Engineer: This site on signal peptidase I from Nostocaceae mixes aromatic and aliphatic side chains with lysines, so a binder has to cover a greasy surface while accommodating positive charge.

The target is: MKKSGVLLTIISMLGLLLQSCNNKYKFYWVPSEAMLPTVQVKDKLLVDTSSYYSQAPQRYDLVLFSPTEQLKKEQYTDPFIKRVVGLPGEKIEIKDGKIYINNQPIQENYILNGQKTLVDICPLEYTPYLSKPVIIPSNSYFMLGDNREKSYDSRCWGIVPKSNLIGKVVKILKY

The starting 65-residue minibinder is: QGFYNYEGPPTEEEIEEYEENLKEFDELSEKQAKSEEEREMFKQIRKQLQQELDQMKEEYRESQQ

Folding the sequences together gives this model.
């Protein structure tokens, strides 16, 4: 039985992992208005890829994540930046143009121009995910853009699994 | 997808775009650093970004051989 090749592969993989730990920051520049006013077009973002190794995302975190299965079906290939609004196990719903978590409204001072949160921005091709109250599954997050009228987000296409999270935005360098 | 090991070697255009955005990072981080701690943090981050750029350039060179 030849186990030597497996050990060499593991050592090479560990070497690559150590280099990846040294590159814990990702550099990202934003092409859209979905996170206005918090993130402007041409702002430079620093994303800490180690943020969620041992800690769960917190409500209100700005998160870079890879496209969900639903988004891949729609041909999206690039990562998204959105705000964590709903956490695993929570009931989330829209009532009177506001987000309610477990039947209580949350404070959302970051929303562009005090916009109402509605599902009417979702494509007509399907029923919006948040057309009715939803219990957020385990290890899944509900993501919204701060520009509620122009963000294509979880209201339309659903939750983001923890496995899709790339990291937390820790710095915004304003253009 | 924006992760390097999945889509093959970077293109010359991707490297040039990364270089241009690094110049903007340098200007913005210098102007916007609010403390010596933050300035030092940006310097450490900049080293990591340079290492990524150098790796992109090496992968590009290897793809041309």
């Amino acid at each position: 039985m030849k186990k030597s090749g497996v050990l060499l592969t593991i050592i090479s993989m560990l070497g690559l992992l150590l280099q990846s730990c040294n590159n814990k920051y990702k550099f990202y520049w934003v092409p859209s208005e979905a996170m206005l006013p918090t993130v402007q077009v041409k702002d430079k973002l620093l994303v800490d890829t180690s943020s969620y190794y041992s800690q769960a995302p917190q409500r209100y975190d700005l998160v870079l994540f890879s496209p969900t299965e639903q988004l891949k079906k729609e041909q999206y290939t690039d990562p998204f930046i959105k705000r964590v609004v709903g956490l695993p196990g929570e009931k989330i719903e829209i009532k009177d143009g506001k987000i309610y978590i477990n039947n209580q409204p949350i404070q959302e001072n970051y929303i562009l121009n005090g916009q109402k949160t509605l599902v009417d921005i979702c494509p007509l091709e399907y029923t919006p995910y948040l057309s009715k109250p939803v219990i957020i599954p385990s290890n899944s997050y509900f993501m919204l853009g701060d520009n509620r009228e122009k963000s294509y987000d979880s209201r339309c296409w659903g939750i983001v699994p923890k496995s899709n999270l790339i990291g937390k935005v820790v710095k915004i360098l304003k253009y | 997808q924006g992760f390097y090991n999945y889509e093959g070697p970077p293109t010359e255009e991707e490297i040039e775009e990364y270089e241009e955005n690094l110049k903007e990072f340098d200007e913005l981080s210098e102007k916007q650093a609010k403390s010596e701690e933050e300035r030092e943090m940006f310097k450490q981050i900049r080293k990591q970004l340079q290492q990524e750029l150098d790796q992109m350039k090496e992968e590009y060179r290897e793809s041309q051989q």

Analyst: Its two helices lie against the target's strands. All structures and outcomes here are computed predictions, not measurements. Each variant mutates the parent, the best binder so far.

Engineer: What does p.Phe3Tyr + p.Ile45Leu + p.Gln48Leu + p.Gln51Glu do?

Analyst: In helix 2, Ile45 rests on target Tyr25 and Leu46, and Gln48 grazes target Asn22 through Tyr25; the other two lack steady contacts. The variant is inferior by the score. It has no reliable placement, so the cause is unclear.

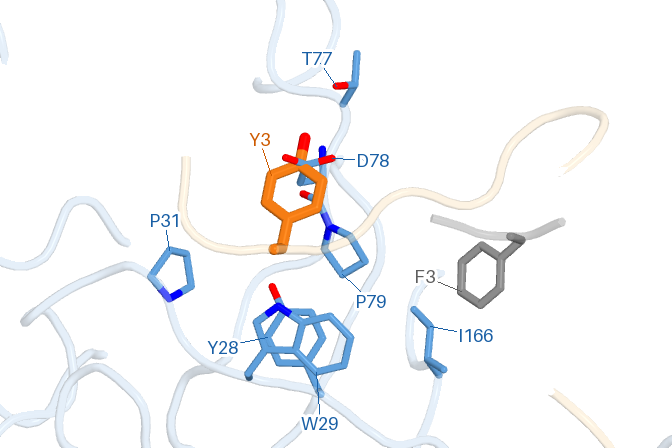
Binder mutation p.Phe3Tyr is overlaid on the parent's pose, old side chain gray and new orange, with target residues including Tyr28, Trp29 and Asp78 in blue. Only one of the repeated predictions is pictured each time, with dashes for its possible hydrogen bonds; the description keeps to bonds found in a majority of the models.

Engineer: And p.Phe3Arg + p.Pro9Ile + p.Asn21Trp + p.Gln32Asn?

Analyst: Loop residues Phe3 and Pro9 have no steady partners. In helix 1, Asn21 touches target Phe27, Trp29 and Lys44, hydrogen-bonding to the lysine, while Gln32 meets target Leu173 and bonds to the Lys174 backbone. This variant is predicted to bind more tightly and becomes the parent. Trp21 lies on Phe27, and Asn32 keeps the backbone bond while adding Lys174 packing. The binder shifts, and its Glu17 leaves Trp29. Aromatic packing and a shorter amide may help, but neither is isolated.

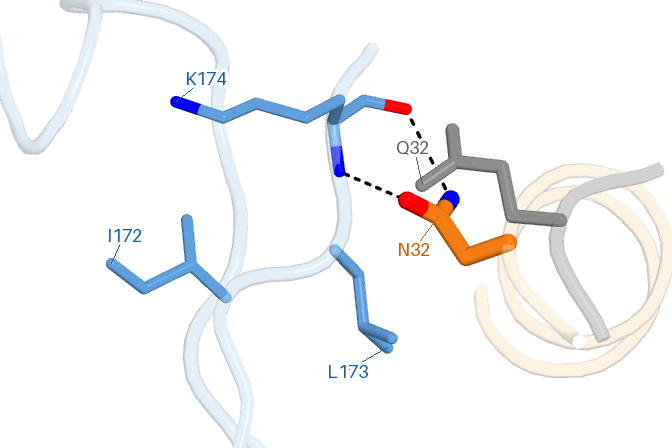
Mutation p.Gln32Asn is shown with target Ile172, Leu173 and Lys174.

Engineer: What about p.Phe25Ile alone?

Analyst: Phe25, in helix 1, spans target Phe27, Leu46 and Leu173. The mutation is predicted to be deleterious, leaving the binding mode uncertain. A smaller, branched side chain probably cannot bridge that hydrophobic patch as the ring does.

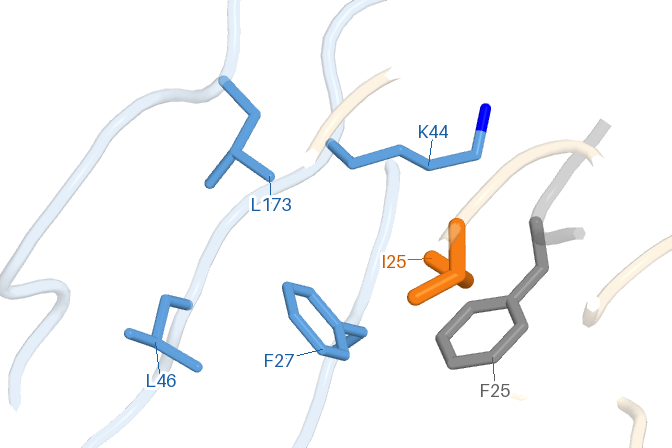
Mutation p.Phe25Ile appears with target Phe27, Leu46 and Leu173.

Engineer: How does p.Gln1Arg + p.Glu24Lys + p.Glu38Arg + p.Gln48Glu fare?

Analyst: Glu24 and Glu38 form salt bridges with target Lys44 and Lys171, respectively; Gln1 touches target Asp78, and Gln48 target Lys24. The variant is expected to be a much weaker binder and cannot be placed confidently. Turning both bridges into like-charge pairs is a plausible cause.

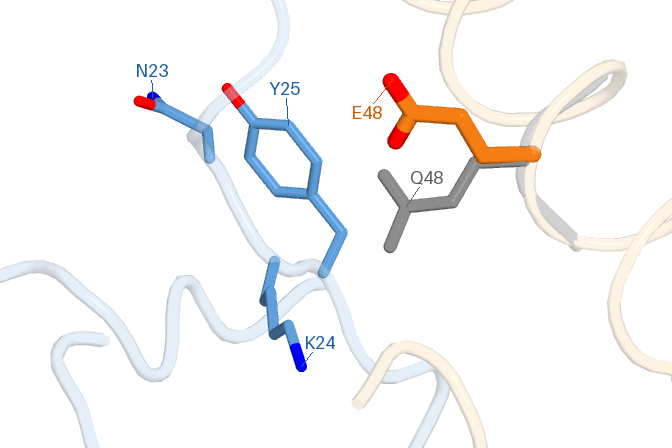
Mutation p.Gln48Glu is overlaid on the parent's pose beside target Asn23, Lys24 and Tyr25.

Engineer: What happens with p.Ile45Val?

Analyst: Ile45 sits against target Tyr25 and Leu46. The variant is superior by the score and is carried forward. Valine keeps both partners as the pose shifts, and binder Trp21, Glu38 and Met41 gain packing against target Lys44, Lys171 and Tyr25, respectively. Removing one carbon may let the helices settle more snugly.

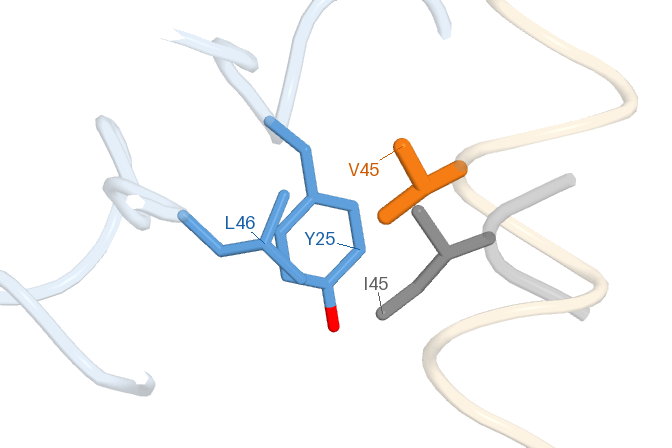
Mutation p.Ile45Val is shown with target Tyr25 and Leu46.

Engineer: And p.Gly2Arg + p.Arg3Phe + p.Leu28Phe + p.Asn32Phe?

Analyst: Gly2 brushes target Tyr28, and Arg3 leans on it. Leu28, in helix 1, contacts target Lys44, Leu173 and Tyr175, while Asn32 holds the target's Lys174 backbone. Predicted binding is far weaker, with no dependable pose. The helix's new rings may crowd the interface, and phenylalanine cannot supply the amide's hydrogen bond.

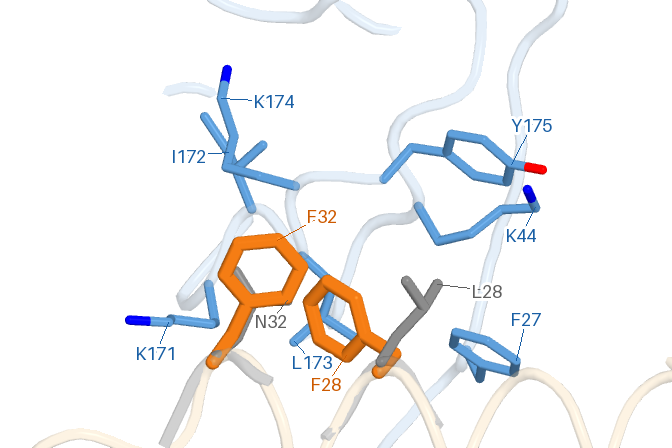
Mutations p.Leu28Phe + p.Asn32Phe are overlaid on the parent's pose near target Lys44, Leu173, Lys174 and Tyr175.

Engineer: What about p.Tyr6Trp + p.Glu14Asp + p.Glu17Phe?

Analyst: Neither Tyr6 in the loop nor these helix 1 glutamates steadily touch the target. The combination is predicted to be beneficial and becomes the parent. The replacements also lack steady contacts, but the pose shifts and binder Gly2 gains a backbone-to-backbone hydrogen bond with target Trp29. The effect seems indirect and cannot be assigned to one mutation.

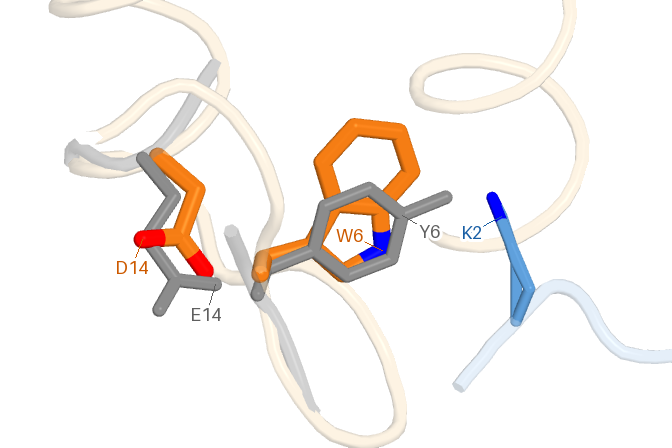
Mutations p.Tyr6Trp + p.Glu14Asp appear with target Lys2, the old binder overlaid on the new pose.

Engineer: How about p.Tyr4Arg + p.Leu28Tyr + p.Val45Ile?

Analyst: Tyr4 has no steady partner, Leu28 meets target Lys44, Leu173 and Tyr175, and Val45 meets target Tyr25 and Leu46. The variant is far inferior by the score, and its placement is unresolved. It undoes the favorable valine and again puts a ring at position 28, where space may be limited.

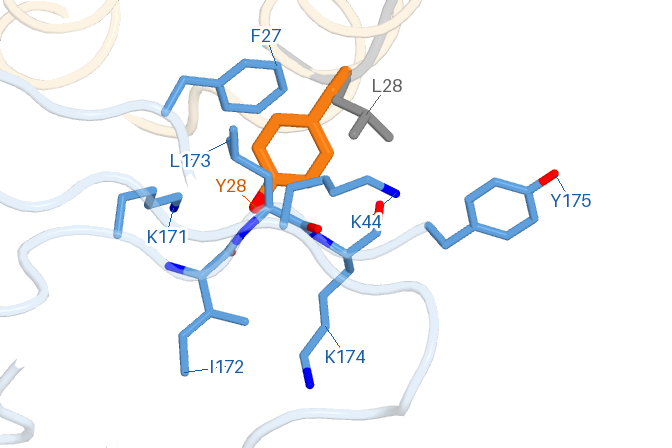
Mutation p.Leu28Tyr is overlaid on the parent's pose beside target Lys44, Leu173 and Tyr175.

Engineer: What does p.Gly2Trp + p.Asn5Lys + p.Phe25Leu + p.Leu49Trp do?

Analyst: Gly2 bonds to target Trp29, Asn5 has no lasting contact, and Phe25 covers the hydrophobic patch, sharing target Phe27 with binder Leu49. The variant is predicted to bind much more weakly. Trp2 touches target Tyr28 but loses the backbone bond, and Leu25 reaches only Phe27. Binder Leu28 also leaves target Lys44 and Leu173. Trp49 keeps Phe27 and bonds to the target's Tyr25 backbone, apparently too little to offset the thinner central packing.

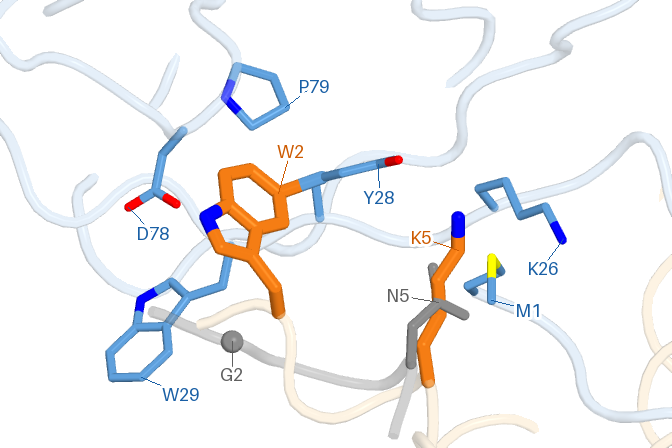
Mutations p.Gly2Trp + p.Asn5Lys are shown with target Tyr28, Trp29 and Asp78.

Engineer: And p.Trp6Phe + p.Trp21Asp + p.Asn32Gln + p.Val45Ile?

Analyst: Trp6 lacks steady contacts, but Trp21 covers target Phe27, Tyr28 and Lys44. Asn32 engages target Leu173 and Lys174, and Val45 target Tyr25 and Leu46. The set is predicted to be strongly deleterious. In a shifted pose, Asp21 retains only Phe27 and Gln32 only Leu173, while binder Gly2 loses its backbone bond. Lost aromatic surface and hydrogen bonds probably add to the cost of restoring isoleucine.

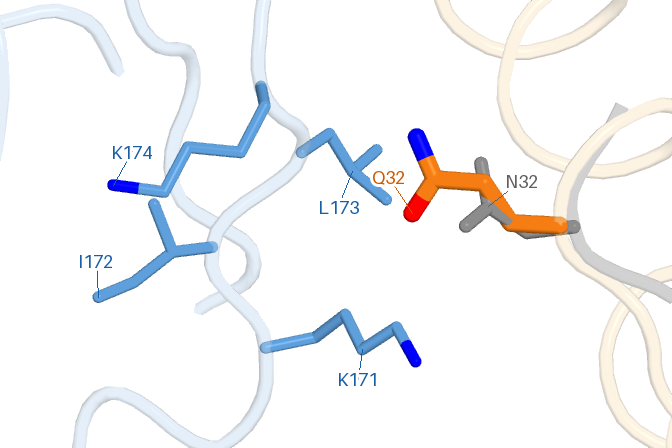
Mutation p.Asn32Gln appears with target Leu173 and Lys174, the parent overlaid on the new pose.

Engineer: How does p.Tyr4Phe + p.Glu38Asp + p.Glu59Tyr compare?

Analyst: Of these, only Glu38 engages the target, through packing and a salt bridge with Lys171. The set is predicted to be roughly neutral, so the parent stays. Asp38 keeps the bridge without the packing, and binder Met41 now touches that lysine. Charge may matter more than length here.

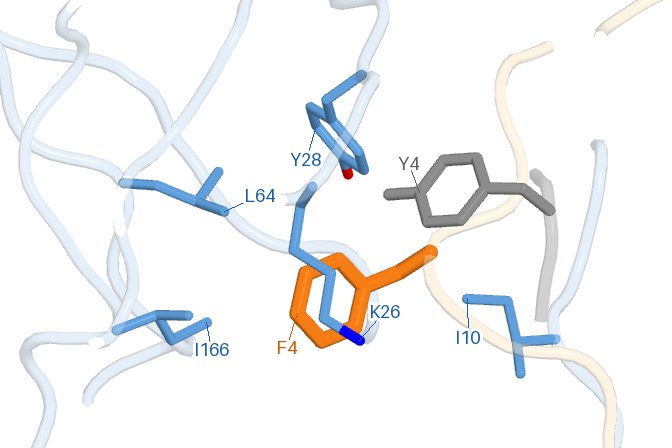
Mutation p.Tyr4Phe appears with target Lys26 and Tyr28, the parent overlaid on the new pose.

Engineer: What about p.Tyr4Ala + p.Glu58Asp + p.Glu59Lys?

Analyst: Tyr4 and these helix 2 glutamates have no steady target partners. The variant is expected to be a weaker binder. Lys59 only grazes target Ile11, and binder Gly2 loses its bond to target Trp29. Alanine might loosen the loop, though the contacts do not establish that.

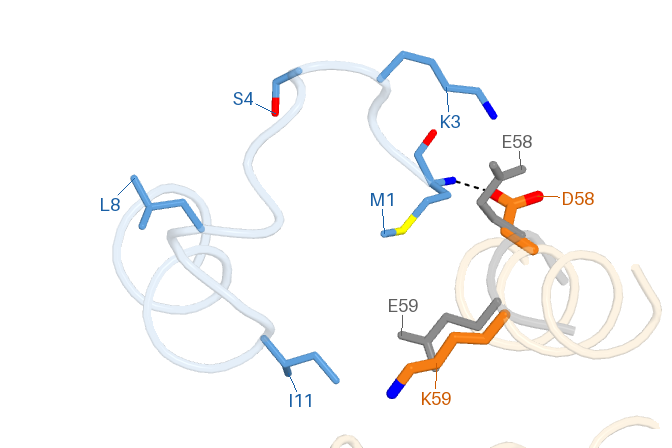
Mutations p.Glu58Asp + p.Glu59Lys are shown with target Lys3, Leu8 and Ile11.

Engineer: And p.Tyr4Leu + p.Glu7Ile + p.Asn32Gln + p.Gln48Thr?

Analyst: Tyr4 and Glu7 lack lasting contacts. Asn32 bonds to the target backbone at Lys174, and Gln48 at Lys24 and Tyr25. This variant is far inferior by the score. Gln32 keeps its bond but not its Lys174 packing, Thr48 disengages, and binder Phe25 slips off target Leu46. Threonine is probably too short to replace glutamine, although its share is not isolated.

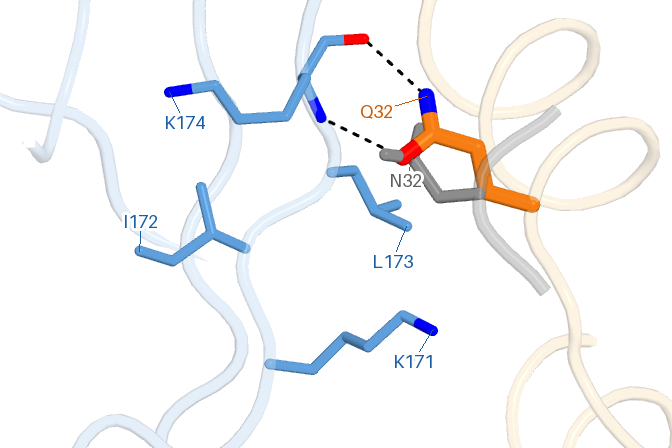
Mutation p.Asn32Gln is shown with target Lys171 through Lys174.

Engineer: What happens with p.Gln1Arg + p.Gly8Phe + p.Phe25Gln?

Analyst: Gln1 rests on target Pro31 and Asp78, Gly8 has no steady partner, and Phe25 spans target Phe27, Leu46 and Leu173. The variant is predicted to bind far more weakly, with no trustworthy pose. A polar amide likely suits that greasy patch poorly, though the loop mutations may contribute.

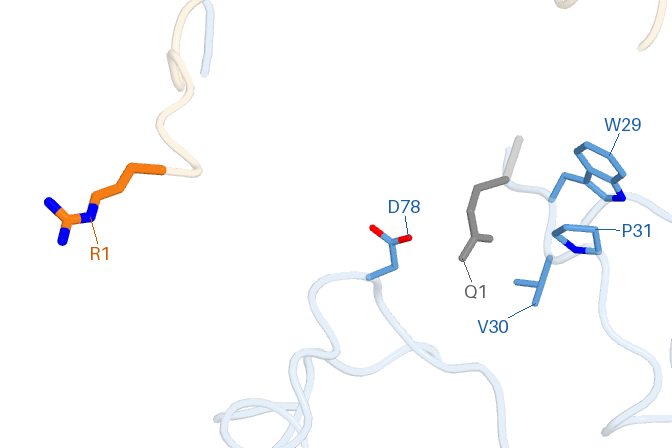
Mutation p.Gln1Arg is overlaid on the parent's pose near target Pro31 and Asp78.

Engineer: How about p.Glu62Lys?

Analyst: Glu62, late in helix 2, makes no steady target contact. The variant is essentially level by the score and is not kept. Lysine finds no partner either, which probably explains why the charge reversal is tolerated.

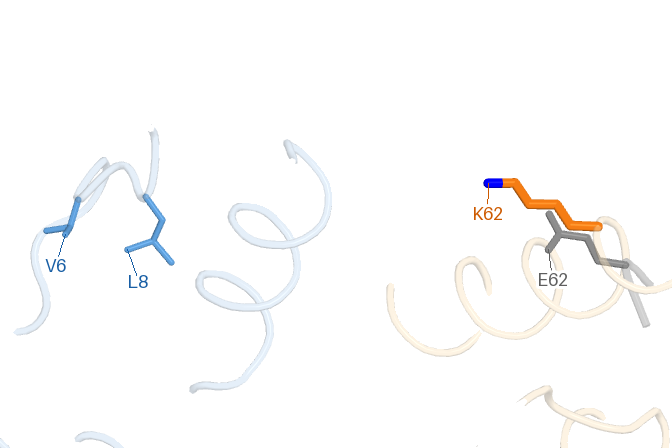
Mutation p.Glu62Lys appears with target Val6 and Leu8.

Engineer: And p.Gln48Met + p.Leu49Ile + p.Glu58Arg + p.Glu62Trp?

Analyst: Gln48 lies against target Asn23 and Tyr25 while bonding to the nearby backbone, Leu49 touches target Phe27, and both glutamates are unengaged. The variant is expected to be a much weaker binder. Met48 preserves the packing without the hydrogen bonds, Ile49 loses Phe27, and binder Phe25 leaves target Leu46 as the pose shifts. Together these losses probably loosen the interface.

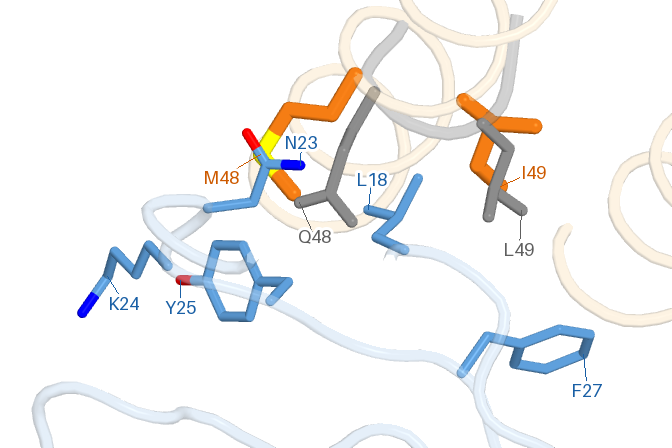
Mutations p.Gln48Met + p.Leu49Ile are shown with target Asn23, Lys24, Tyr25 and Phe27.

Engineer: Which design is best overall?

Analyst: The one carrying p.Phe3Arg + p.Tyr6Trp + p.Pro9Ile + p.Glu14Asp + p.Glu17Phe + p.Asn21Trp + p.Gln32Asn + p.Ile45Val. It is far superior to the start by the score, with a confidently predicted interface.

Its sequence is: QGRYNWEGIPTEEDIEFYEEWLKEFDELSEKNAKSEEEREMFKQVRKQLQQELDQMKEEYRESQQ

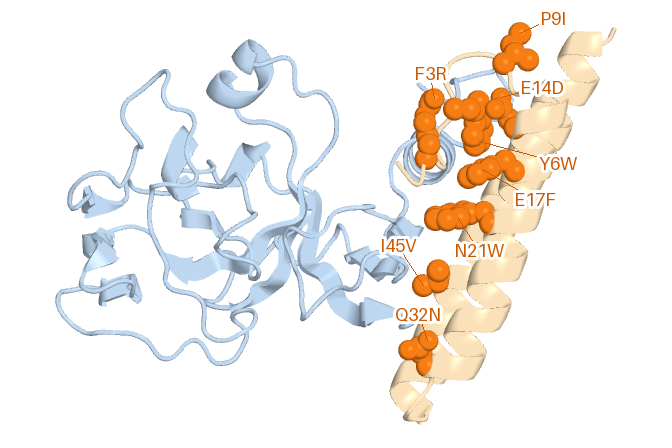
The whole final complex shows the target in pale blue and the binder in pale orange, with side chains that differ from the start as orange spheres.

Engineer: So what does this target want from a binder?

Analyst: The predictions favor a closely fitted hydrophobic center. Binder Phe25 spans target Phe27, Leu46 and Leu173, supported by the binder's aromatic Trp21 and Phe42 and aliphatic Leu28, Val45 and Leu49. Single mutations support phenylalanine at 25 and valine at 45 over isoleucine; the other preferences rest on contacts and combined mutations.

Around that center, they favor acids at binder positions 24 and 38, facing target Lys44 and Lys171, and hydrogen bonds to the target backbone from the Asn32 and Gln48 amides and the Gly2 main chain. They disfavor positive charges opposite those lysines, smaller or polar residues at 25, rings at 28, and replacements that give up the backbone bonds.